# A nanobody against an FCB group monooxygenase

The target is a monooxygenase from the FCB group, or possibly one domain of it: MQAQLITYQLKDISQAEYLKQMVEPDAPIIAKVQGLISKTWLTDVAKNTFGGFYLWENKAAMDNFMHSDLVKAVVSRPYVTNVSSVDFEVNERASQITRGIPLMSSAANA

The starting binder is a nanobody: DVQLQESGGGLVQAGGSLRLSCAASGSTVSDLFIGWWRQAPGKEREFVARIDTDGSTELADSVKGRFTISIDSAENTLALQMNRLKPEDTAVYYCFAIKSRFYWGQGTQVTVSS

The target's site combines helical residues, including M66, V71, K72 and V75, with a neighbouring loop and strand running from T81 to D87. The binder meets it with all three CDR loops and part of its framework. Numbering is sequential along each chain, with no antibody scheme applied.

All structures and binding changes here are computed predictions, not experimental observations. Each variant mutates the incumbent, the best design so far, and is compared with it.

## F to I at position 33, D to M at position 52

This variant scores far below the starting design and cannot be placed reliably on the target. The binder's F33, in CDR1, lies against target K72 and V75, while D52, in CDR2, forms a salt bridge with K72. The mutations remove both ring and charge, and either loss could matter.

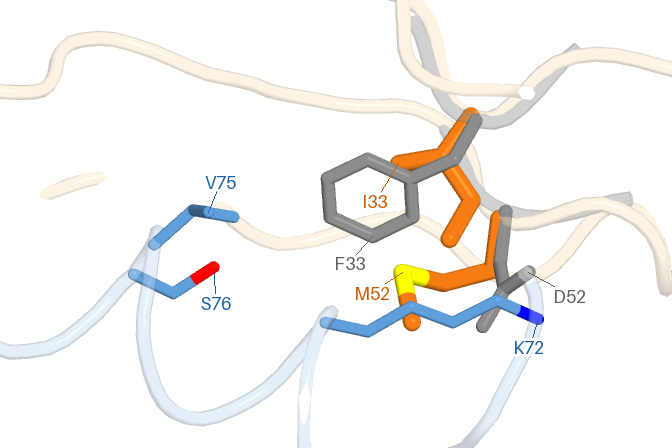
F to I at 33 and D to M at 52, overlaid on the incumbent's pose near K72, V75 and S76, with old side chains gray, new ones orange and target residues blue. Throughout, dashed lines are the polar contacts of just the one model drawn; only those that persist from model to model count as bonds in the text.

## D to G at position 52, F to K at position 102

Binding is predicted to weaken greatly, and no dependable pose emerges. The binder's F102, in CDR3, nestles among target I6, M66, V71, V75, V83, S84 and S85. Lysine would bring a charge into this largely nonpolar pocket, while glycine gives up the salt bridge to K72.

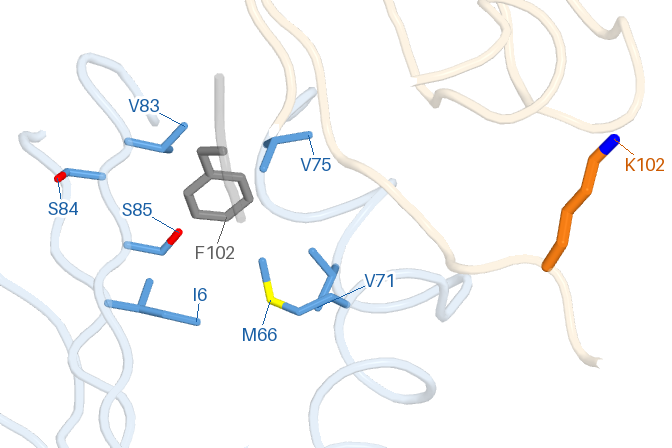
F to K at 102, overlaid on the incumbent's pose among I6, M66, V75 and V83.

## F to W at positions 33 and 96

The pair ranks far lower, with its placement uncertain. The binder's F96, in CDR3, touches target V83 and shares V75 with F33. Tryptophan keeps both positions aromatic, but the larger rings may crowd this surface.

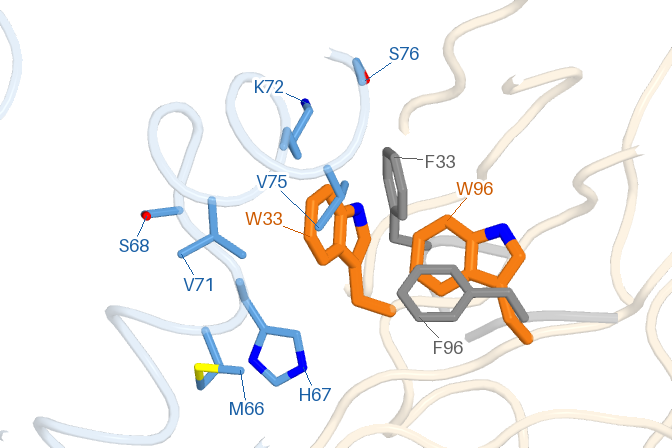
F to W at 33 and 96, near K72, V75 and S76.

## I to L at position 98, F to Y at position 102

These mutations are predicted to impair binding severely, leaving no trustworthy pose. The binder's I98, in CDR3, rests on target M66 and V75. Leucine shifts a branch point and tyrosine adds a hydroxyl, so at least one position seems sensitive to small changes.

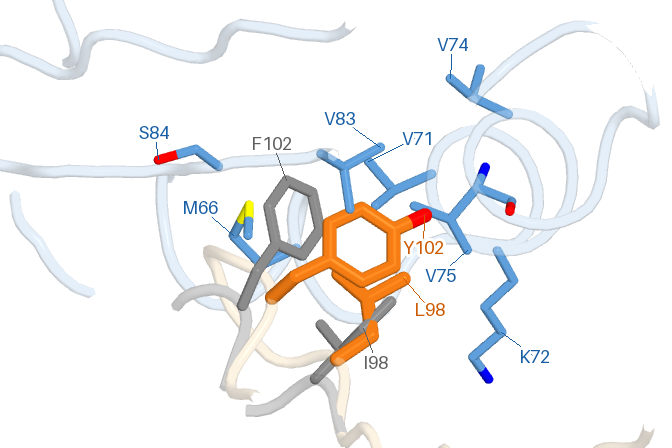
I to L at 98 and F to Y at 102, overlaid on the incumbent's pose near M66, V71 and V75.

## F to Y at position 96, K to D at position 99

The variant falls far below the incumbent, and its pose is unresolved. Tyrosine adds a polar group to the ring that meets target V75 and V83. The binder's K99, in CDR3, only grazes target M66 and H67, but reversing its charge could also contribute.

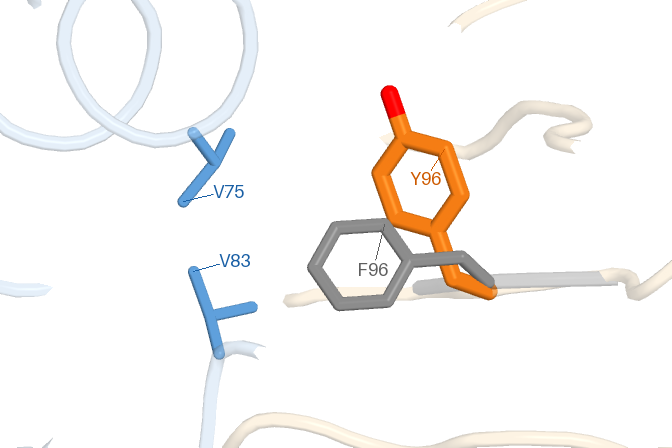
F to Y at 96, overlaid on the incumbent's pose beside V75 and V83.

## I to A at position 98, F to S at position 102

A large loss of binding is predicted, with no reliable placement. Both side chains shrink, probably leaving target M66 and V75 poorly covered and the pocket largely empty.

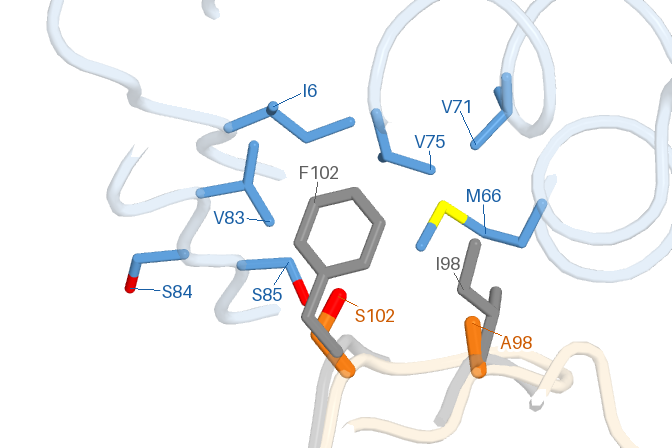
I to A at 98 and F to S at 102, overlaid on the incumbent's pose near M66, V75 and V83.

## T to V at position 53, F to Y at position 96

This combination scores far lower and lacks a credible pose. The binder's T53, in CDR2, only brushes target K72, and valine removes its hydroxyl. Tyrosine at 96 recurs with a different partner, suggesting, without proving, that its hydroxyl suits the target's valines poorly.

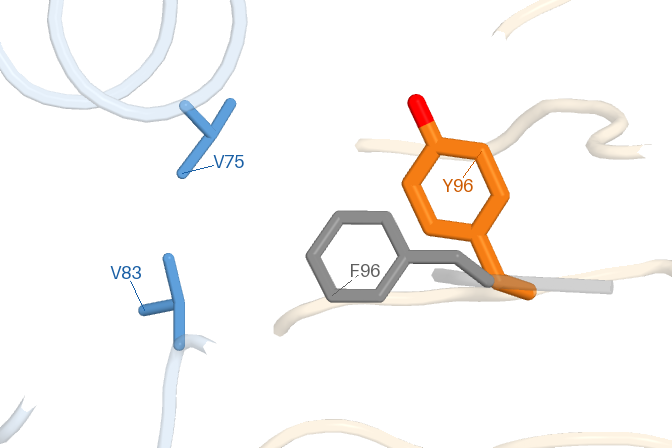
F to Y at 96, beside V75 and V83.

## F to K at position 33, F to N at position 96

The mutations are predicted to weaken binding sharply, and the arrangement is uncertain. Polar side chains replace both rings flanking target V75. The new lysine might also be repelled by target K72.

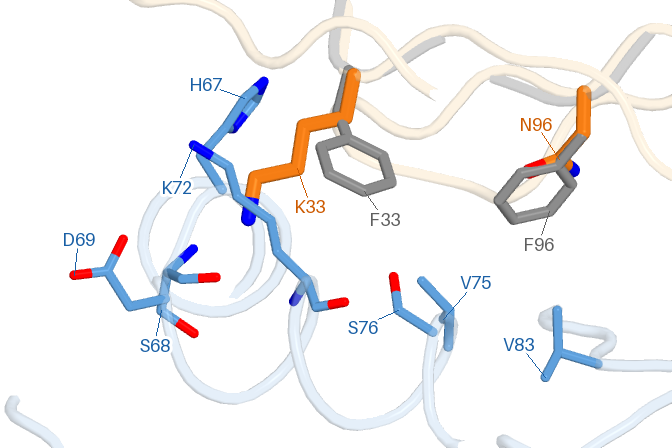
F to K at 33 and F to N at 96, overlaid on the incumbent's pose near K72, V75 and V83.

## F to D at position 33, F to R at position 102

The variant ranks far below the incumbent, without a settled pose. Aspartate could in principle pair with target K72, but offers V75 little nonpolar surface. Arginine would probably be costly to bury in the pocket.

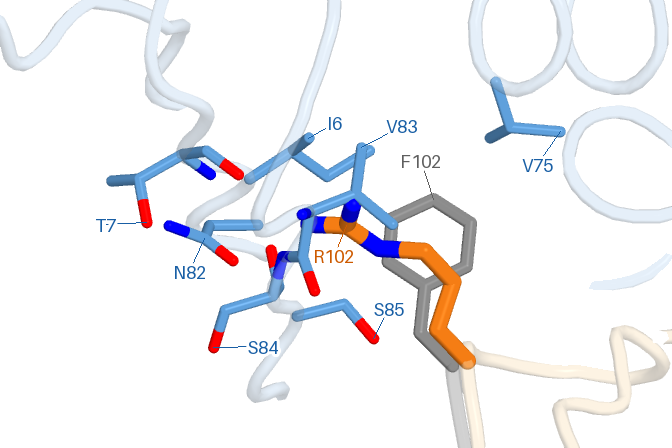
F to R at 102, overlaid on the incumbent's pose near I6, V75 and V83.

## S to T at position 56, F to E at position 102

Predicted binding is greatly impaired, and no convincing complex forms. The binder's S56, in CDR2, has no lasting contact with the target. Glutamate is therefore the likelier cause, since a negative charge would also be hard to bury there.

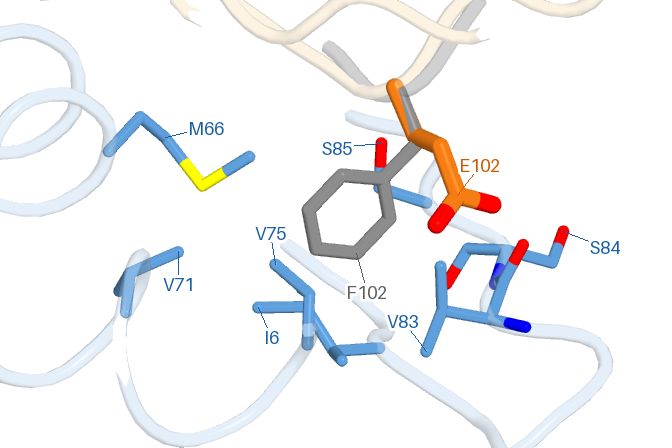
F to E at 102, overlaid on the incumbent's pose among I6, M66, V71 and V83.

## F to P at position 33, F to Y at position 102

This pair scores far lower, with no dependable placement, so the starting design remains the incumbent. Proline removes the ring from target K72 and V75 and may distort CDR1. Tyrosine again brings a hydroxyl to the pocket.

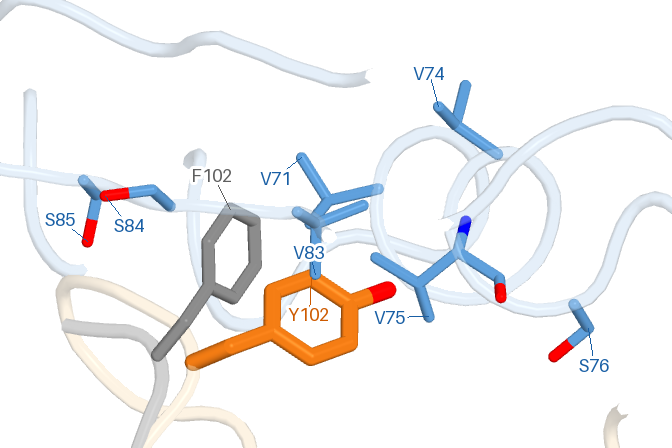
F to Y at 102, overlaid on the incumbent's pose near V71, V75 and V83.

## D to N at position 52, T to S at position 53

The variant ranks higher and becomes the incumbent. Neutral N52 loses the salt bridge to target K72 and makes no persistent contact, while the smaller S53 still only skims that lysine. Elsewhere, the binder's R101 gains a hydrogen bond to the backbone of target D87.

The local contacts do not explain the gain, and neither mutation can be credited alone. The salt bridge does, however, appear dispensable.

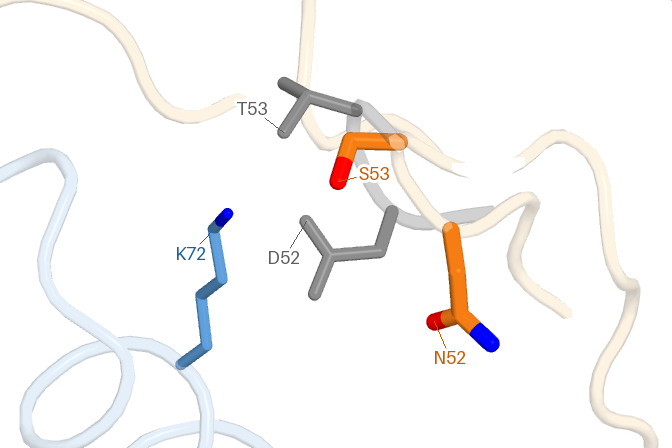
D to N at 52 and T to S at 53, near K72.

## F to V at position 33, R to T at position 50

Binding is predicted to weaken greatly against the new incumbent. Valine makes only glancing contact with target H67 and K72, where phenylalanine covered K72 and V75. In CDR2, the short threonine loses the arginine's hydrogen bond to target S76.

The binder's W37, F47 and N52 pick up contacts with target V75, S76 and K72, respectively. However, backbone hydrogen bonds from binder R45 to target T81 and binder F102 to target S85 disappear, suggesting that the shorter side chains let the interface shift.

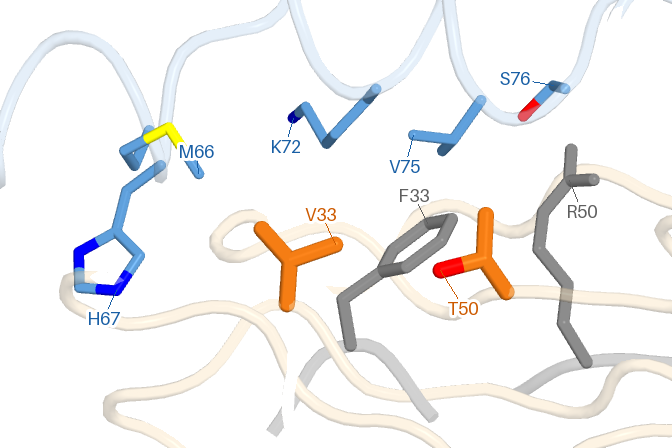
F to V at 33 and R to T at 50, near H67, K72, V75 and S76.

## F to Y at positions 33 and 102

This variant scores far below the incumbent and cannot be positioned with confidence. Each ring gains only a hydroxyl, one by target K72 and V75, the other in the pocket. Tyrosine at 102 has now ranked poorly with three different partners, hinting that the pocket disfavors it.

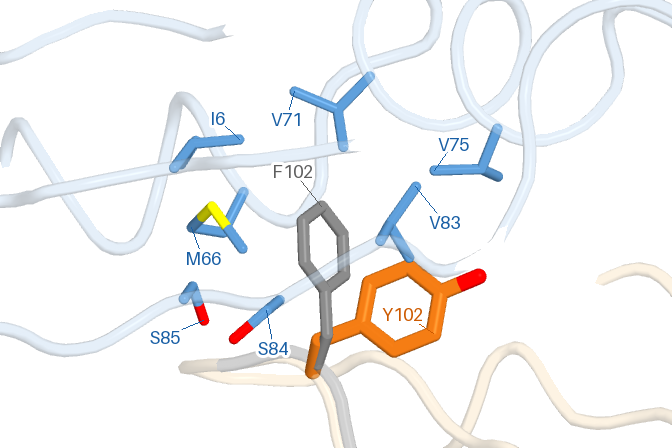
F to Y at 102, overlaid on the incumbent's pose among I6, M66, V71 and V75.

## N to D at position 52, K to G at position 99

These mutations are predicted to improve binding, and both are carried forward with S53. Aspartate restores the contact and salt bridge with target K72. Glycine, like the lysine before it, only grazes target M66 and H67. The binder's I98 now also reaches K72, while its W37 loses contact with target T81.

Glycine may let CDR3 settle more closely, but its effect cannot be separated from that of the restored charge.

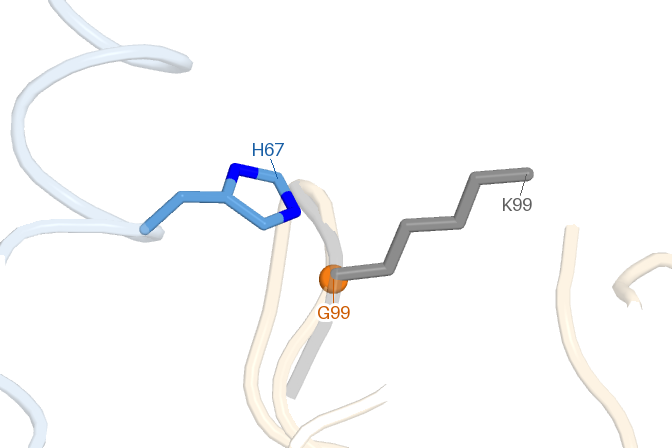
K to G at 99, beside H67.

## G to Y at position 99, S to D at position 100

The pair ranks far lower, with no reliable pose, and is discarded. The binder's S100, in CDR3, hydrogen bonds to target K59 and D63. Aspartate could attract the first but repel the second, and a bulky tyrosine may crowd the loop near M66 and H67.

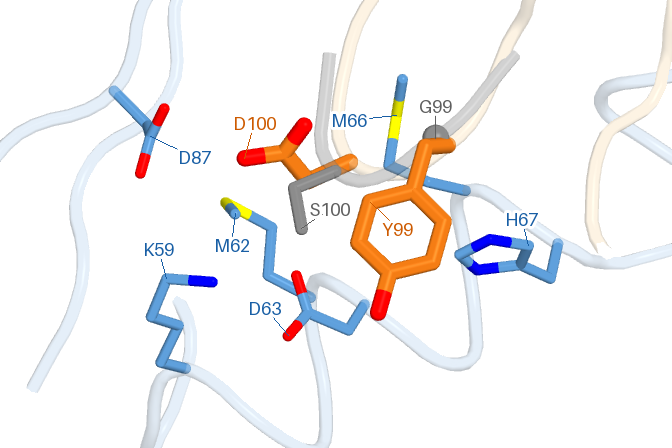
G to Y at 99 and S to D at 100, overlaid on the incumbent's pose near K59, D63, M66 and H67.

## The final design

The best design overall is: DVQLQESGGGLVQAGGSLRLSCAASGSTVSDLFIGWWRQAPGKEREFVARIDSDGSTELADSVKGRFTISIDSAENTLALQMNRLKPEDTAVYYCFAIGSRFYWGQGTQVTVSS

It differs from the start by T to S at position 53 and K to G at position 99. It ranks far higher than the start, and its predicted interface is moderately confident.

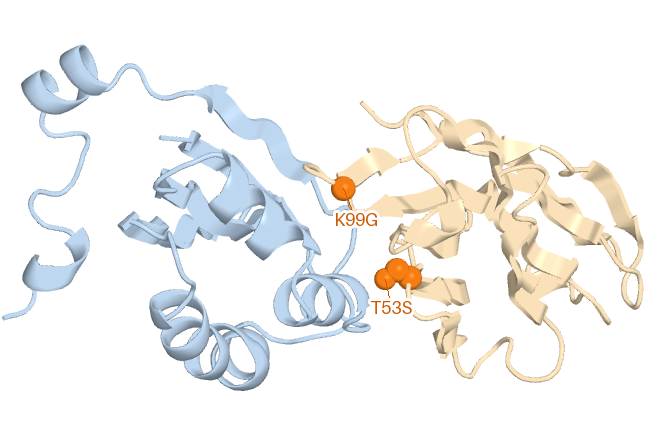
The final complex, with the target pale blue, the binder pale orange and the changed side chains as orange spheres.

## What this target wants

The predictions favor a nonpolar centre: binder F102 in the pocket lined by target I6, M66, V71, V75 and V83, with binder F33, F96 and I98 gathered around V75. Every variant altering these residues ranks far lower, although mutations always come in pairs. Charges, hydroxyls and changes of size or shape there are best avoided.

Around this centre, the modelled interface uses complementary polar side chains. Binder E46, D52 and R101 form salt bridges with target K11, K72 and D87, respectively, though the one from D52 seems optional. Binder R50 hydrogen bonds to target S76, and binder S100 to target K59 and D63. Binder R45, F102 and W104 add hydrogen bonds along the target's T81 to S85 segment.

At the margins, the predictions favor small residues, serine at binder position 53 and glycine at 99, with the central packing left intact.